# Substitutions in a minibinder against a Lar family protein

The target is a restriction alleviation protein of the Lar family, from Acutalibacter.

Target sequence: MVELKSCPFCGGKAVVKTSSNSVDHCGLFSQLHSVSCSKCGATTSKTYKSEFRRDIDGFHVIHDGYEEAATDWNRRATE

Starting minibinder: SLHHKFKGLSLSTMRLIQFIINMVKQLAEEVPMSDEQREAIIEAAESLPEIHNDPKLFDEFVEMIREVARDHPEKFEELFELLEELKRARQ

Here is the predicted structure of the unmutated complex.
Amino acid sequence: MVELKSCPFCGGKAVVKTSSNSVDHCGLFSQLHSVSCSKCGATTSKTYKSEFRRDIDGFHVIHDGYEEAATDWNRRATE
Amino acid sequence: SLHHKFKGLSLSTMRLIQFIINMVKQLAEEVPMSDEQREAIIEAAESLPEIHNDPKLFDEFVEMIREVARDHPEKFEELFELLEELKRARQ
């Protein structure tokens, strides 16, 4: 739900960069996220982890690293 | 941006679709395929917020994935499981 603000340095489009996709044998899905500008490469210095679990009842958010990364980026954009 | 395309979706469905998009992009870099196939599966994956509730368009997307997965089926096992989960989340 959090919208990414434009890059504070060049006005370029911000994107979430995701890496380290992993799935374990117990159904835990994880990823690492940062936000960067698609034009100039400015980026959050910290990466944020998401954790999700898939079970018979569905796909569940355990920890939402997307929200954290977006919030970090948007805080910098207002500075 | 993609955030407006998620309007009306639960957080879980939104994060599932986002996970699927990122897996498709990762597999598109790792698995041999034509440039046309690579561009097509990425574009289709990015349209999932709009198309996942359309059975015909969703099934066409799954078939596109099956085609590129032909020679590397084990690399796509988790992606197919998540696509089935997204199908179950369909309203």

All structures and binding changes described here were predicted by computer, and none was measured.

## Variant 1

Three substitutions were made in the starting binder: L to V at position 11, M to I at position 14 and L to F at position 16. L11 had rested on target V61 and L16 on target F59, while M14 only grazed target M1.

Predicted binding was greatly reduced, and the starting design remained the parent, the best design so far. The variant had no reliable placement on the target, so the loss could not be traced to a particular contact.

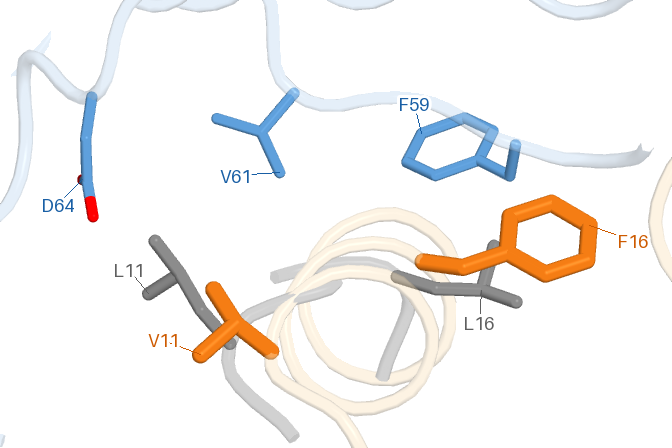
L to F at 16 and L to V at 11 near target F59, V61 and D64, with old side chains gray, new ones orange and target residues blue. Dashes in these pictures mark polar contacts in a single prediction; the text follows the consensus of the predictions, so the two can differ.

## Variant 2

This variant combined L to Y at position 11, E to A at position 81 and R to Y at position 88. L11 had touched target V61, E81 had formed a salt bridge with target R54, and R88 had sat close to that same positive charge.

It underperformed in silico and was dropped. Y11 kept the V61 contact and hydrogen-bonded to target D64, but A81 hardly reached R54 and Y88 made no lasting contact. Elsewhere, binder Q26 gained target S20, while binder R15, Q18 and N22 lost contacts with target E67, Y66 and T18, respectively. These losses, with that of the E81 salt bridge, may have outweighed the gains.

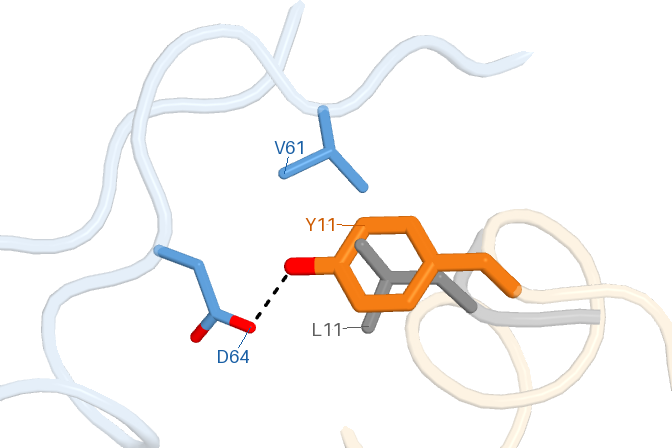
L to Y at 11, with target V61 and D64.

## Variant 3

The substitutions were R to A at position 15, L to I at position 16 and R to K at position 88. R15 had lain against target F52, V61, D64 and Y66, forming salt bridges with D64 and E67. L16 had touched target F59, and R88 had been near target R54.

The set was predicted to impair binding severely, and the parent stayed. No dependable complex emerged. Alanine offers neither arginine's long packing surface nor its charge, making position 15 a likely contributor.

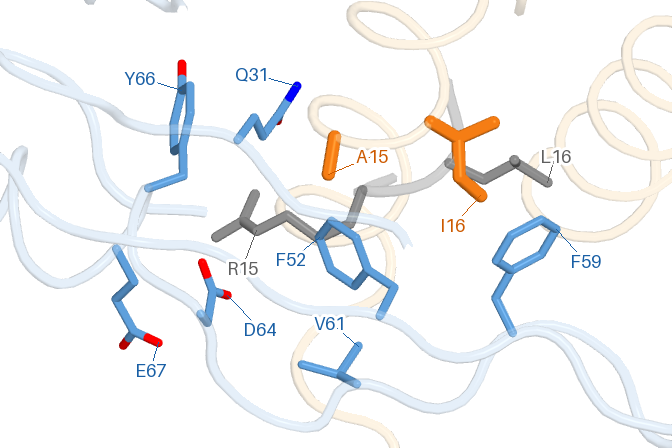
R to A at 15 and L to I at 16, with target F52, F59, V61, D64, Y66 and E67.

## Variant 4

Next came S to P at position 12, I to L at position 41 and E to T at position 85. S12 and E85 had both hydrogen-bonded to the backbone of target F59. E85 had also packed against target R54 and G58, with a salt bridge to R54. I41 had no stable target contact.

Predicted binding was improved, and all three substitutions entered the new parent. P12 leaned on target V61, T85 still touched R54 and G58, and L41 stayed off the interface. Binder E81 now packed against R54, and binder R88 no longer crowded it. Better packing and less repulsion may have offset the lost polar bonds. Proline can also suit the start of a helix, here the binder's second.

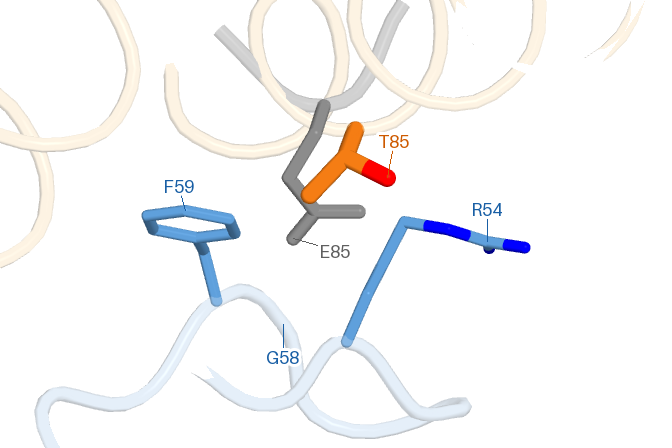
E to T at 85, with target R54, G58 and F59.

## Variant 5

The parent received L to K at position 11, V to G at position 31 and P to E at position 32. L11 had contacted target V61, whereas V31 and P32 lay in a binder loop with no regular target contact.

Predicted binding was essentially unchanged, so the parent was kept. K11 preserved the packing on V61 and formed a salt bridge with target D64, binder H3 touched target E3, and the loop remained uninvolved. An exposed salt bridge can add little, since both partners must give up water to form it.

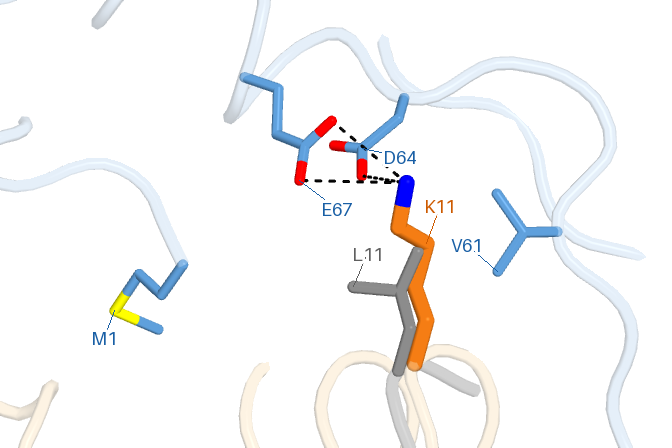
L to K at 11, with target M1, V61, D64 and E67.

## Variant 6

Three substitutions fell in the binder's second helix: L to G at position 16, F to L at position 19 and M to F at position 23. L16 had met target F59, F19 had nestled against target F29, Q31 and F52, and M23 had brushed target N21.

This variant underperformed badly in silico and was discarded. G16 scarcely touched F59, L19 lost F52, and F23 only skimmed target S20. Binder Q26 also lost its hydrogen bond to N21. Binder P12, T85 and L86 now touched F59, but apparently could not make up for the smaller side chains at 16 and 19. Glycine may also have weakened the helix.

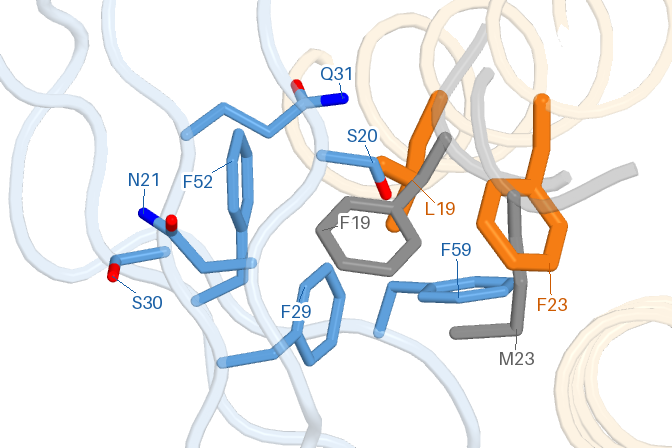
F to L at 19 and M to F at 23, with target S20, N21, F29, Q31, F52 and F59.

## Variant 7

This variant carried L to M at position 11, R to Y at position 15 and E to W at position 81. L11 had touched target V61. R15 had packed against target F52, V61 and Y66 while pairing with target D64, and E81 had packed and paired with target R54.

A steep fall in predicted binding left the parent in place. The binder found no convincing position, plausibly because neither aromatic replacement could supply the charge for its predecessor's salt bridge.

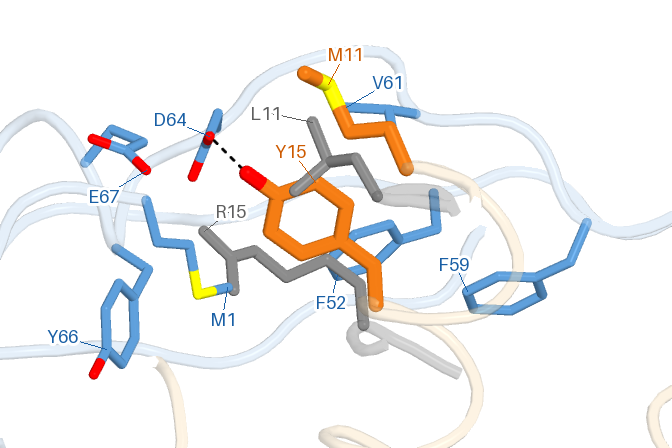
R to Y at 15 and L to M at 11, with target F52, V61, D64 and Y66.

## Variant 8

Here the substitutions were P to L at position 12, R to L at position 15 and E to R at position 78. P12 had touched target V61, R15 target F52, V61, D64 and Y66, and E78 target V23.

They were predicted to diminish binding sharply and were not kept. The modelled arrangement was too uncertain to read. Leucine at 15 retained hydrophobic character but could not pair with D64, which may have mattered.

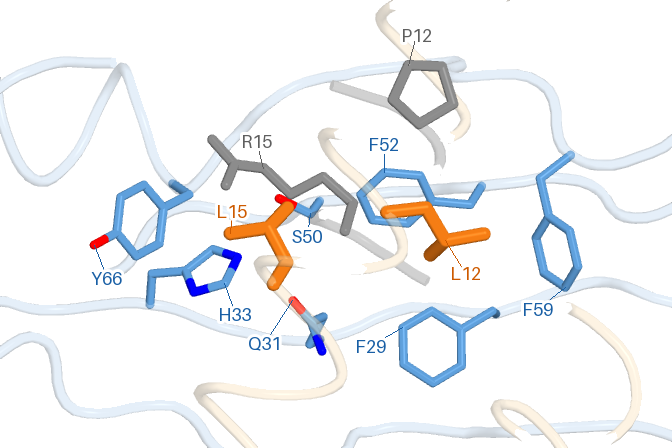
R to L at 15 and P to L at 12, with target F29, Q31, F52, F59 and Y66.

## Variant 9

R to K at position 15 was paired with L to R at position 82. R15 had held the salt bridge to target D64 and packed on the residues around it. L82, in the binder's fifth helix, had lain against target F29 and F59.

Predicted binding was much reduced, and the parent stood. No trustworthy complex was obtained. Lysine lacks arginine's flat guanidinium group, and R82 would bring charge to a hydrophobic patch. Either could have been responsible.

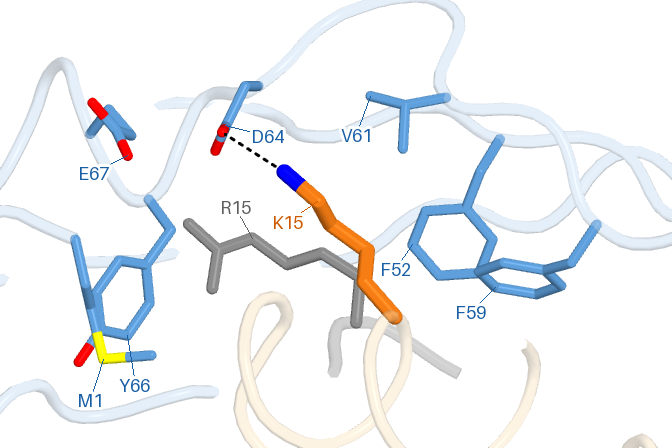
R to K at 15, with target F52, V61, D64, Y66 and E67.

## Variant 10

The binder was given K to F at position 5, L to Q at position 16 and F to Y at position 19. K5 had no persistent contact, L16 had touched target F59, and F19 had touched target F29, Q31 and F52.

The variant fell far short of the parent in silico and was set aside. Its placement was unresolved. Both interface substitutions added polar groups beside the target's aromatic rings, where they might have lacked hydrogen-bond partners.

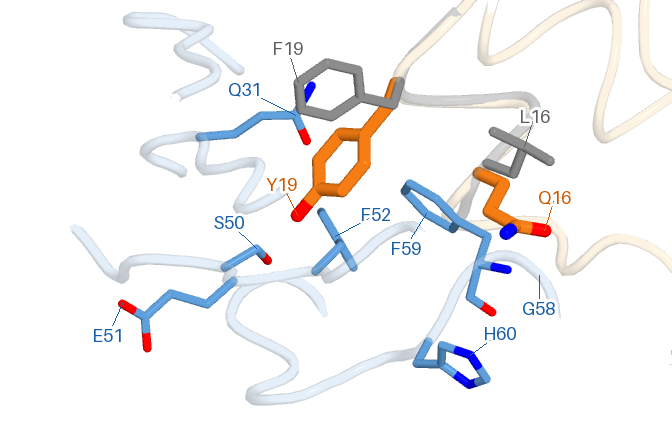
F to Y at 19 and L to Q at 16, overlaid on the parent's pose, with target Q31, F52 and F59.

## Variant 11

Two neighbours changed, L to I at position 11 and P to M at position 12. Both had packed against target V61.

Predicted binding was reduced, so neither was carried forward. I11 only brushed target D64, and M12 turned to target F59. Losing the packing on V61 was a plausible cause, as was losing proline's rigidity.

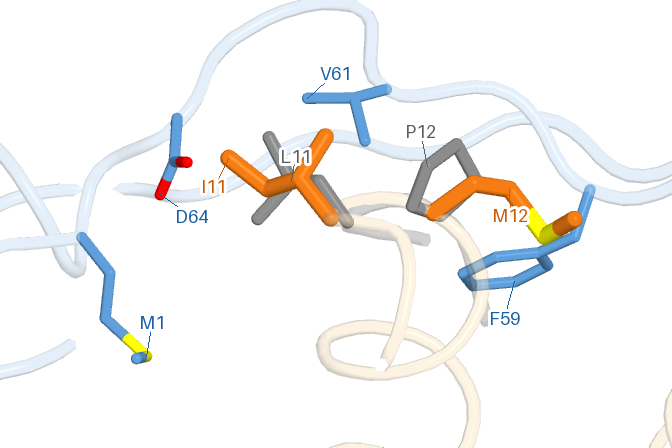
P to M at 12 and L to I at 11, with target F59, V61 and D64.

## Variant 12

F to S at position 19 came with M to L at position 23. F19 had sat against target F29, Q31 and F52, while M23 had been just within reach of target N21.

The pair was predicted to impair binding heavily and was rejected. No credible pose remained. Serine is far too small to fill a phenylalanine's space, which made position 19 the likelier cause.

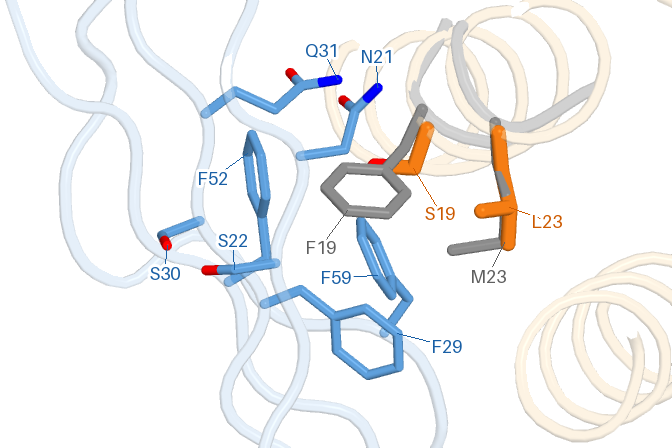
F to S at 19 and M to L at 23, superimposed on the parent's pose, with target N21, F29, Q31 and F52.

## Variant 13

This variant had L to D at position 16 and L to T at position 82. Both leucines had touched target F59, and L82 had also reached target F29.

Predicted binding was drastically reduced, leaving the parent as it was. The binder could not be placed with confidence. Short, polar side chains probably covered these rings poorly, and burying an aspartate is especially costly.

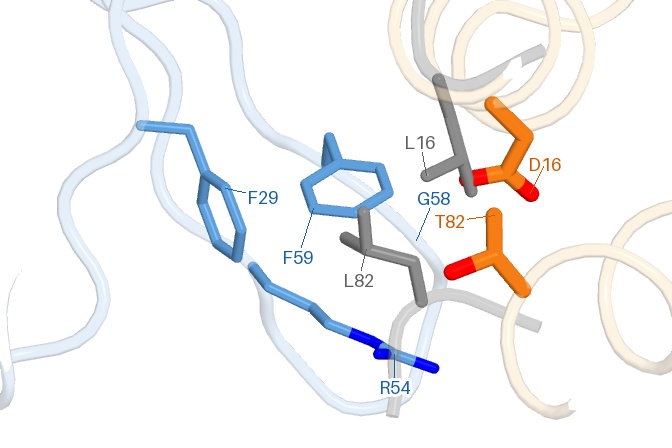
L to T at 82 and L to D at 16, with target F29, R54 and F59.

## Variant 14

The substitutions were M to E at position 23 and E to Q at position 30. M23 had made only glancing contact with target N21, and E30 had no steady partner.

The variant outperformed the parent in silico and replaced it. E23 hydrogen-bonded to N21, as did binder N22 and the backbone of binder F19, although binder Q26 gave up its own bond to N21. Q30 stayed clear of the target. The new network around this polar loop residue was the likely benefit, though the substitutions were not tested separately.

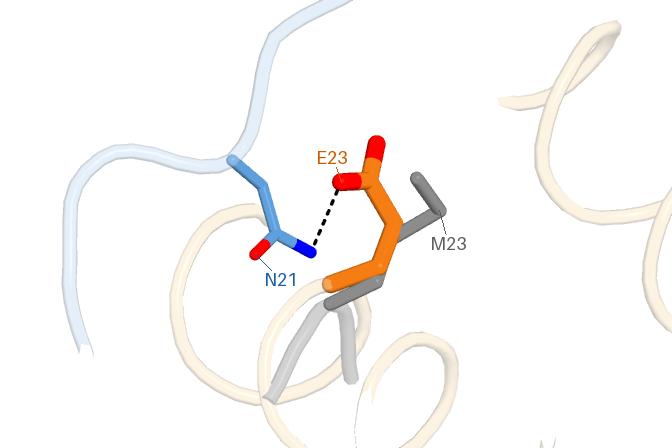
M to E at 23, with target N21.

## Variant 15

Three substitutions fell in the binder's fifth helix: E to Y at position 78, L to M at position 82 and R to K at position 88. E78 had touched target V23 and L82 target F29 and F59, while R88 no longer had a stable contact.

Together they were predicted to boost binding, and this variant became the parent. Y78 covered V23 and F29, M82 reached target R54 as well as both phenylalanines, and K88 remained unengaged. Binder F19 traded target Q31 for F59, binder Q18 met target Y66, and binder N22 bonded to the backbone of target S19. Binder Q26 lost contacts with the target's S20–N21 loop. Broader hydrophobic coverage probably helped, but no one substitution could be credited.

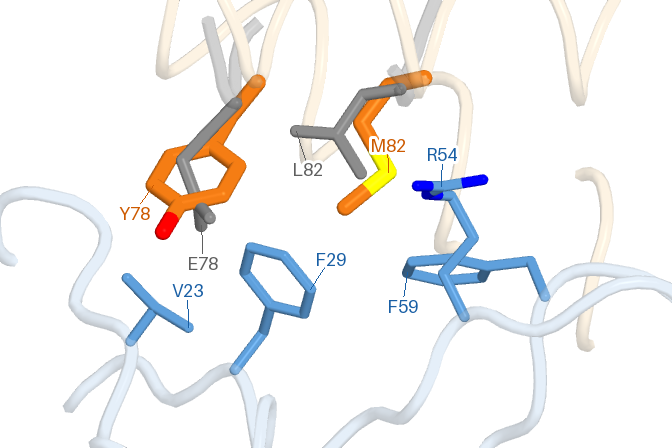
L to M at 82 and E to Y at 78, with target V23, F29, R54 and F59.

## Variant 16

The parent received L to M at position 11, P to L at position 12 and L to Q at position 16. By now L11 only grazed target V61 and D64, and P12 target F59 and V61, while L16 still packed on F59.

Predicted binding was strongly reduced, and the parent was retained. There was no reliable pose to inspect. As in variant 10, a polar glutamine beside F59 was a reasonable suspect.

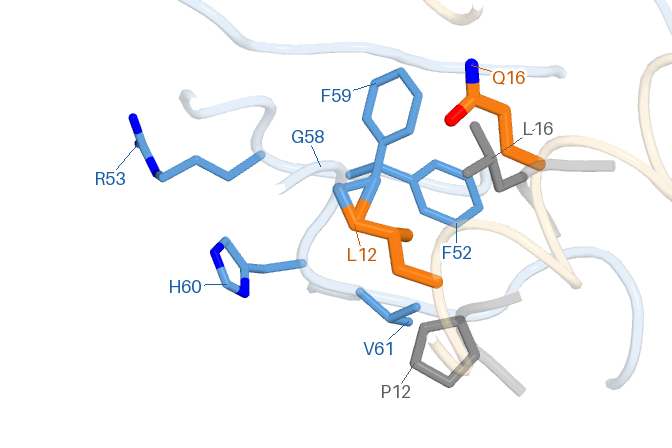
P to L at 12 and L to Q at 16, with target F52, F59 and V61.

## Variant 17

Q to V at position 18 accompanied M to D at position 82. Q18 had rested on target Y66, and M82 on target F29, R54 and F59.

In silico, the variant underperformed by a wide margin and was dropped. Its position on the target was uncertain. Aspartate probably suited the aromatic patch poorly despite the nearby R54, and valine is also a weak helix former.

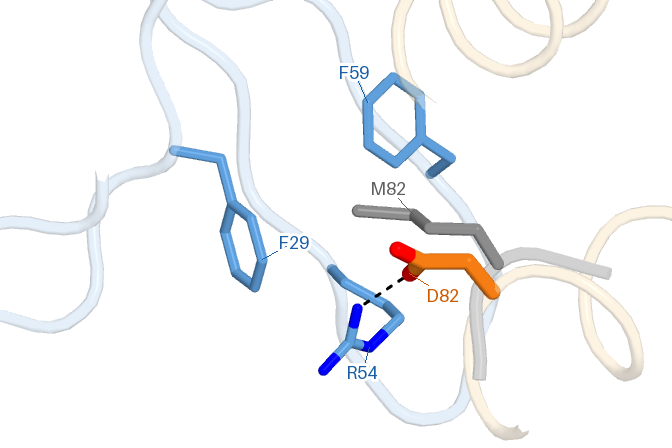
M to D at 82, with target F29, R54 and F59.

## Variant 18

This variant combined L to V at position 11, P to H at position 12 and R to Y at position 15. L11 and P12 had lightly touched the target around V61. R15 had packed on target F52, V61 and Y66 and paired with target D64.

The combination was predicted to diminish binding greatly, so the parent stayed. As with every variant that replaced R15, no well-defined complex was found, suggesting that arginine's shape and charge were hard to replace.

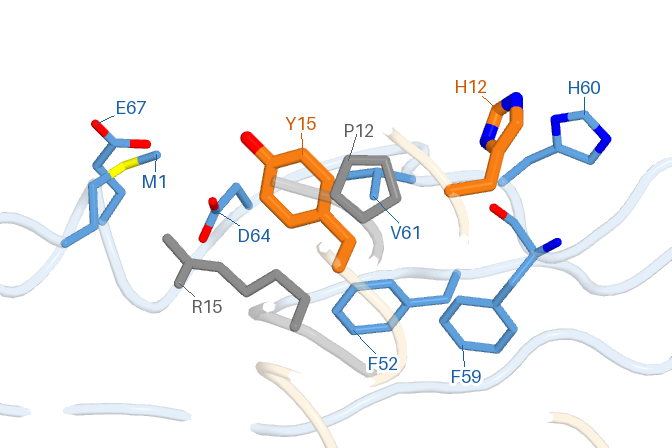
R to Y at 15 and P to H at 12, with target F52, F59, V61 and D64.

## The best design

Variant 15 was the best overall, with a confidently modelled interface and far better predicted binding than the start. It accumulated P12, L41 and T85 from variant 4, E23 and Q30 from variant 14, and its own Y78, M82 and K88.

Final sequence: SLHHKFKGLSLPTMRLIQFIINEVKQLAEQVPMSDEQREALIEAAESLPEIHNDPKLFDEFVEMIREVARDHPEKFEYLFEMLETLKKARQ

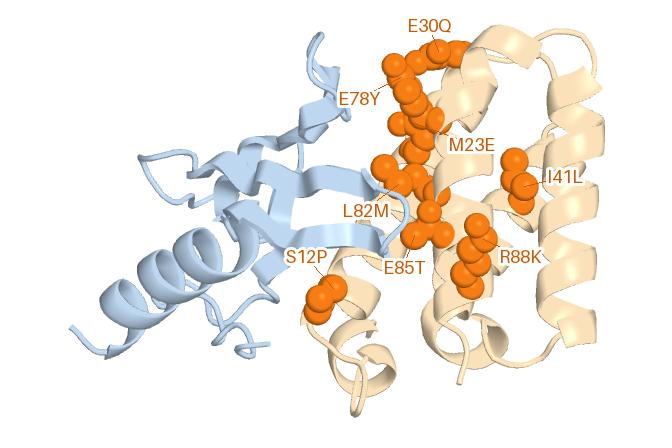
The whole final complex, with the target pale blue, the binder pale orange and side chains that differ from the start as orange spheres.

## What the predictions favor against this target

The predictions favor a hydrophobic core over the target's F29, F52 and F59, supplied by binder L16, F19 and M82 (or L82) and extended toward target V23 by an aromatic residue at 78. Beside it, they favor arginine at binder position 15, packing on target F52, V61 and Y66 and pairing with D64.

Around that core, they favor hydrogen-bonding side chains at binder positions 22 and 23 for target N21, and an acid at 81 for target R54. Proline at 12 and threonine at 85 fitted well, and position 11 tolerated lysine.

The main things to avoid are replacing R15, shrinking F19, and putting polar or charged residues at 16 or 82. Even conservative substitutions at 15, 16 and 19 appeared only in variants with much weaker predicted binding. Because substitutions always came in groups, these preferences remain inferences from recurring patterns.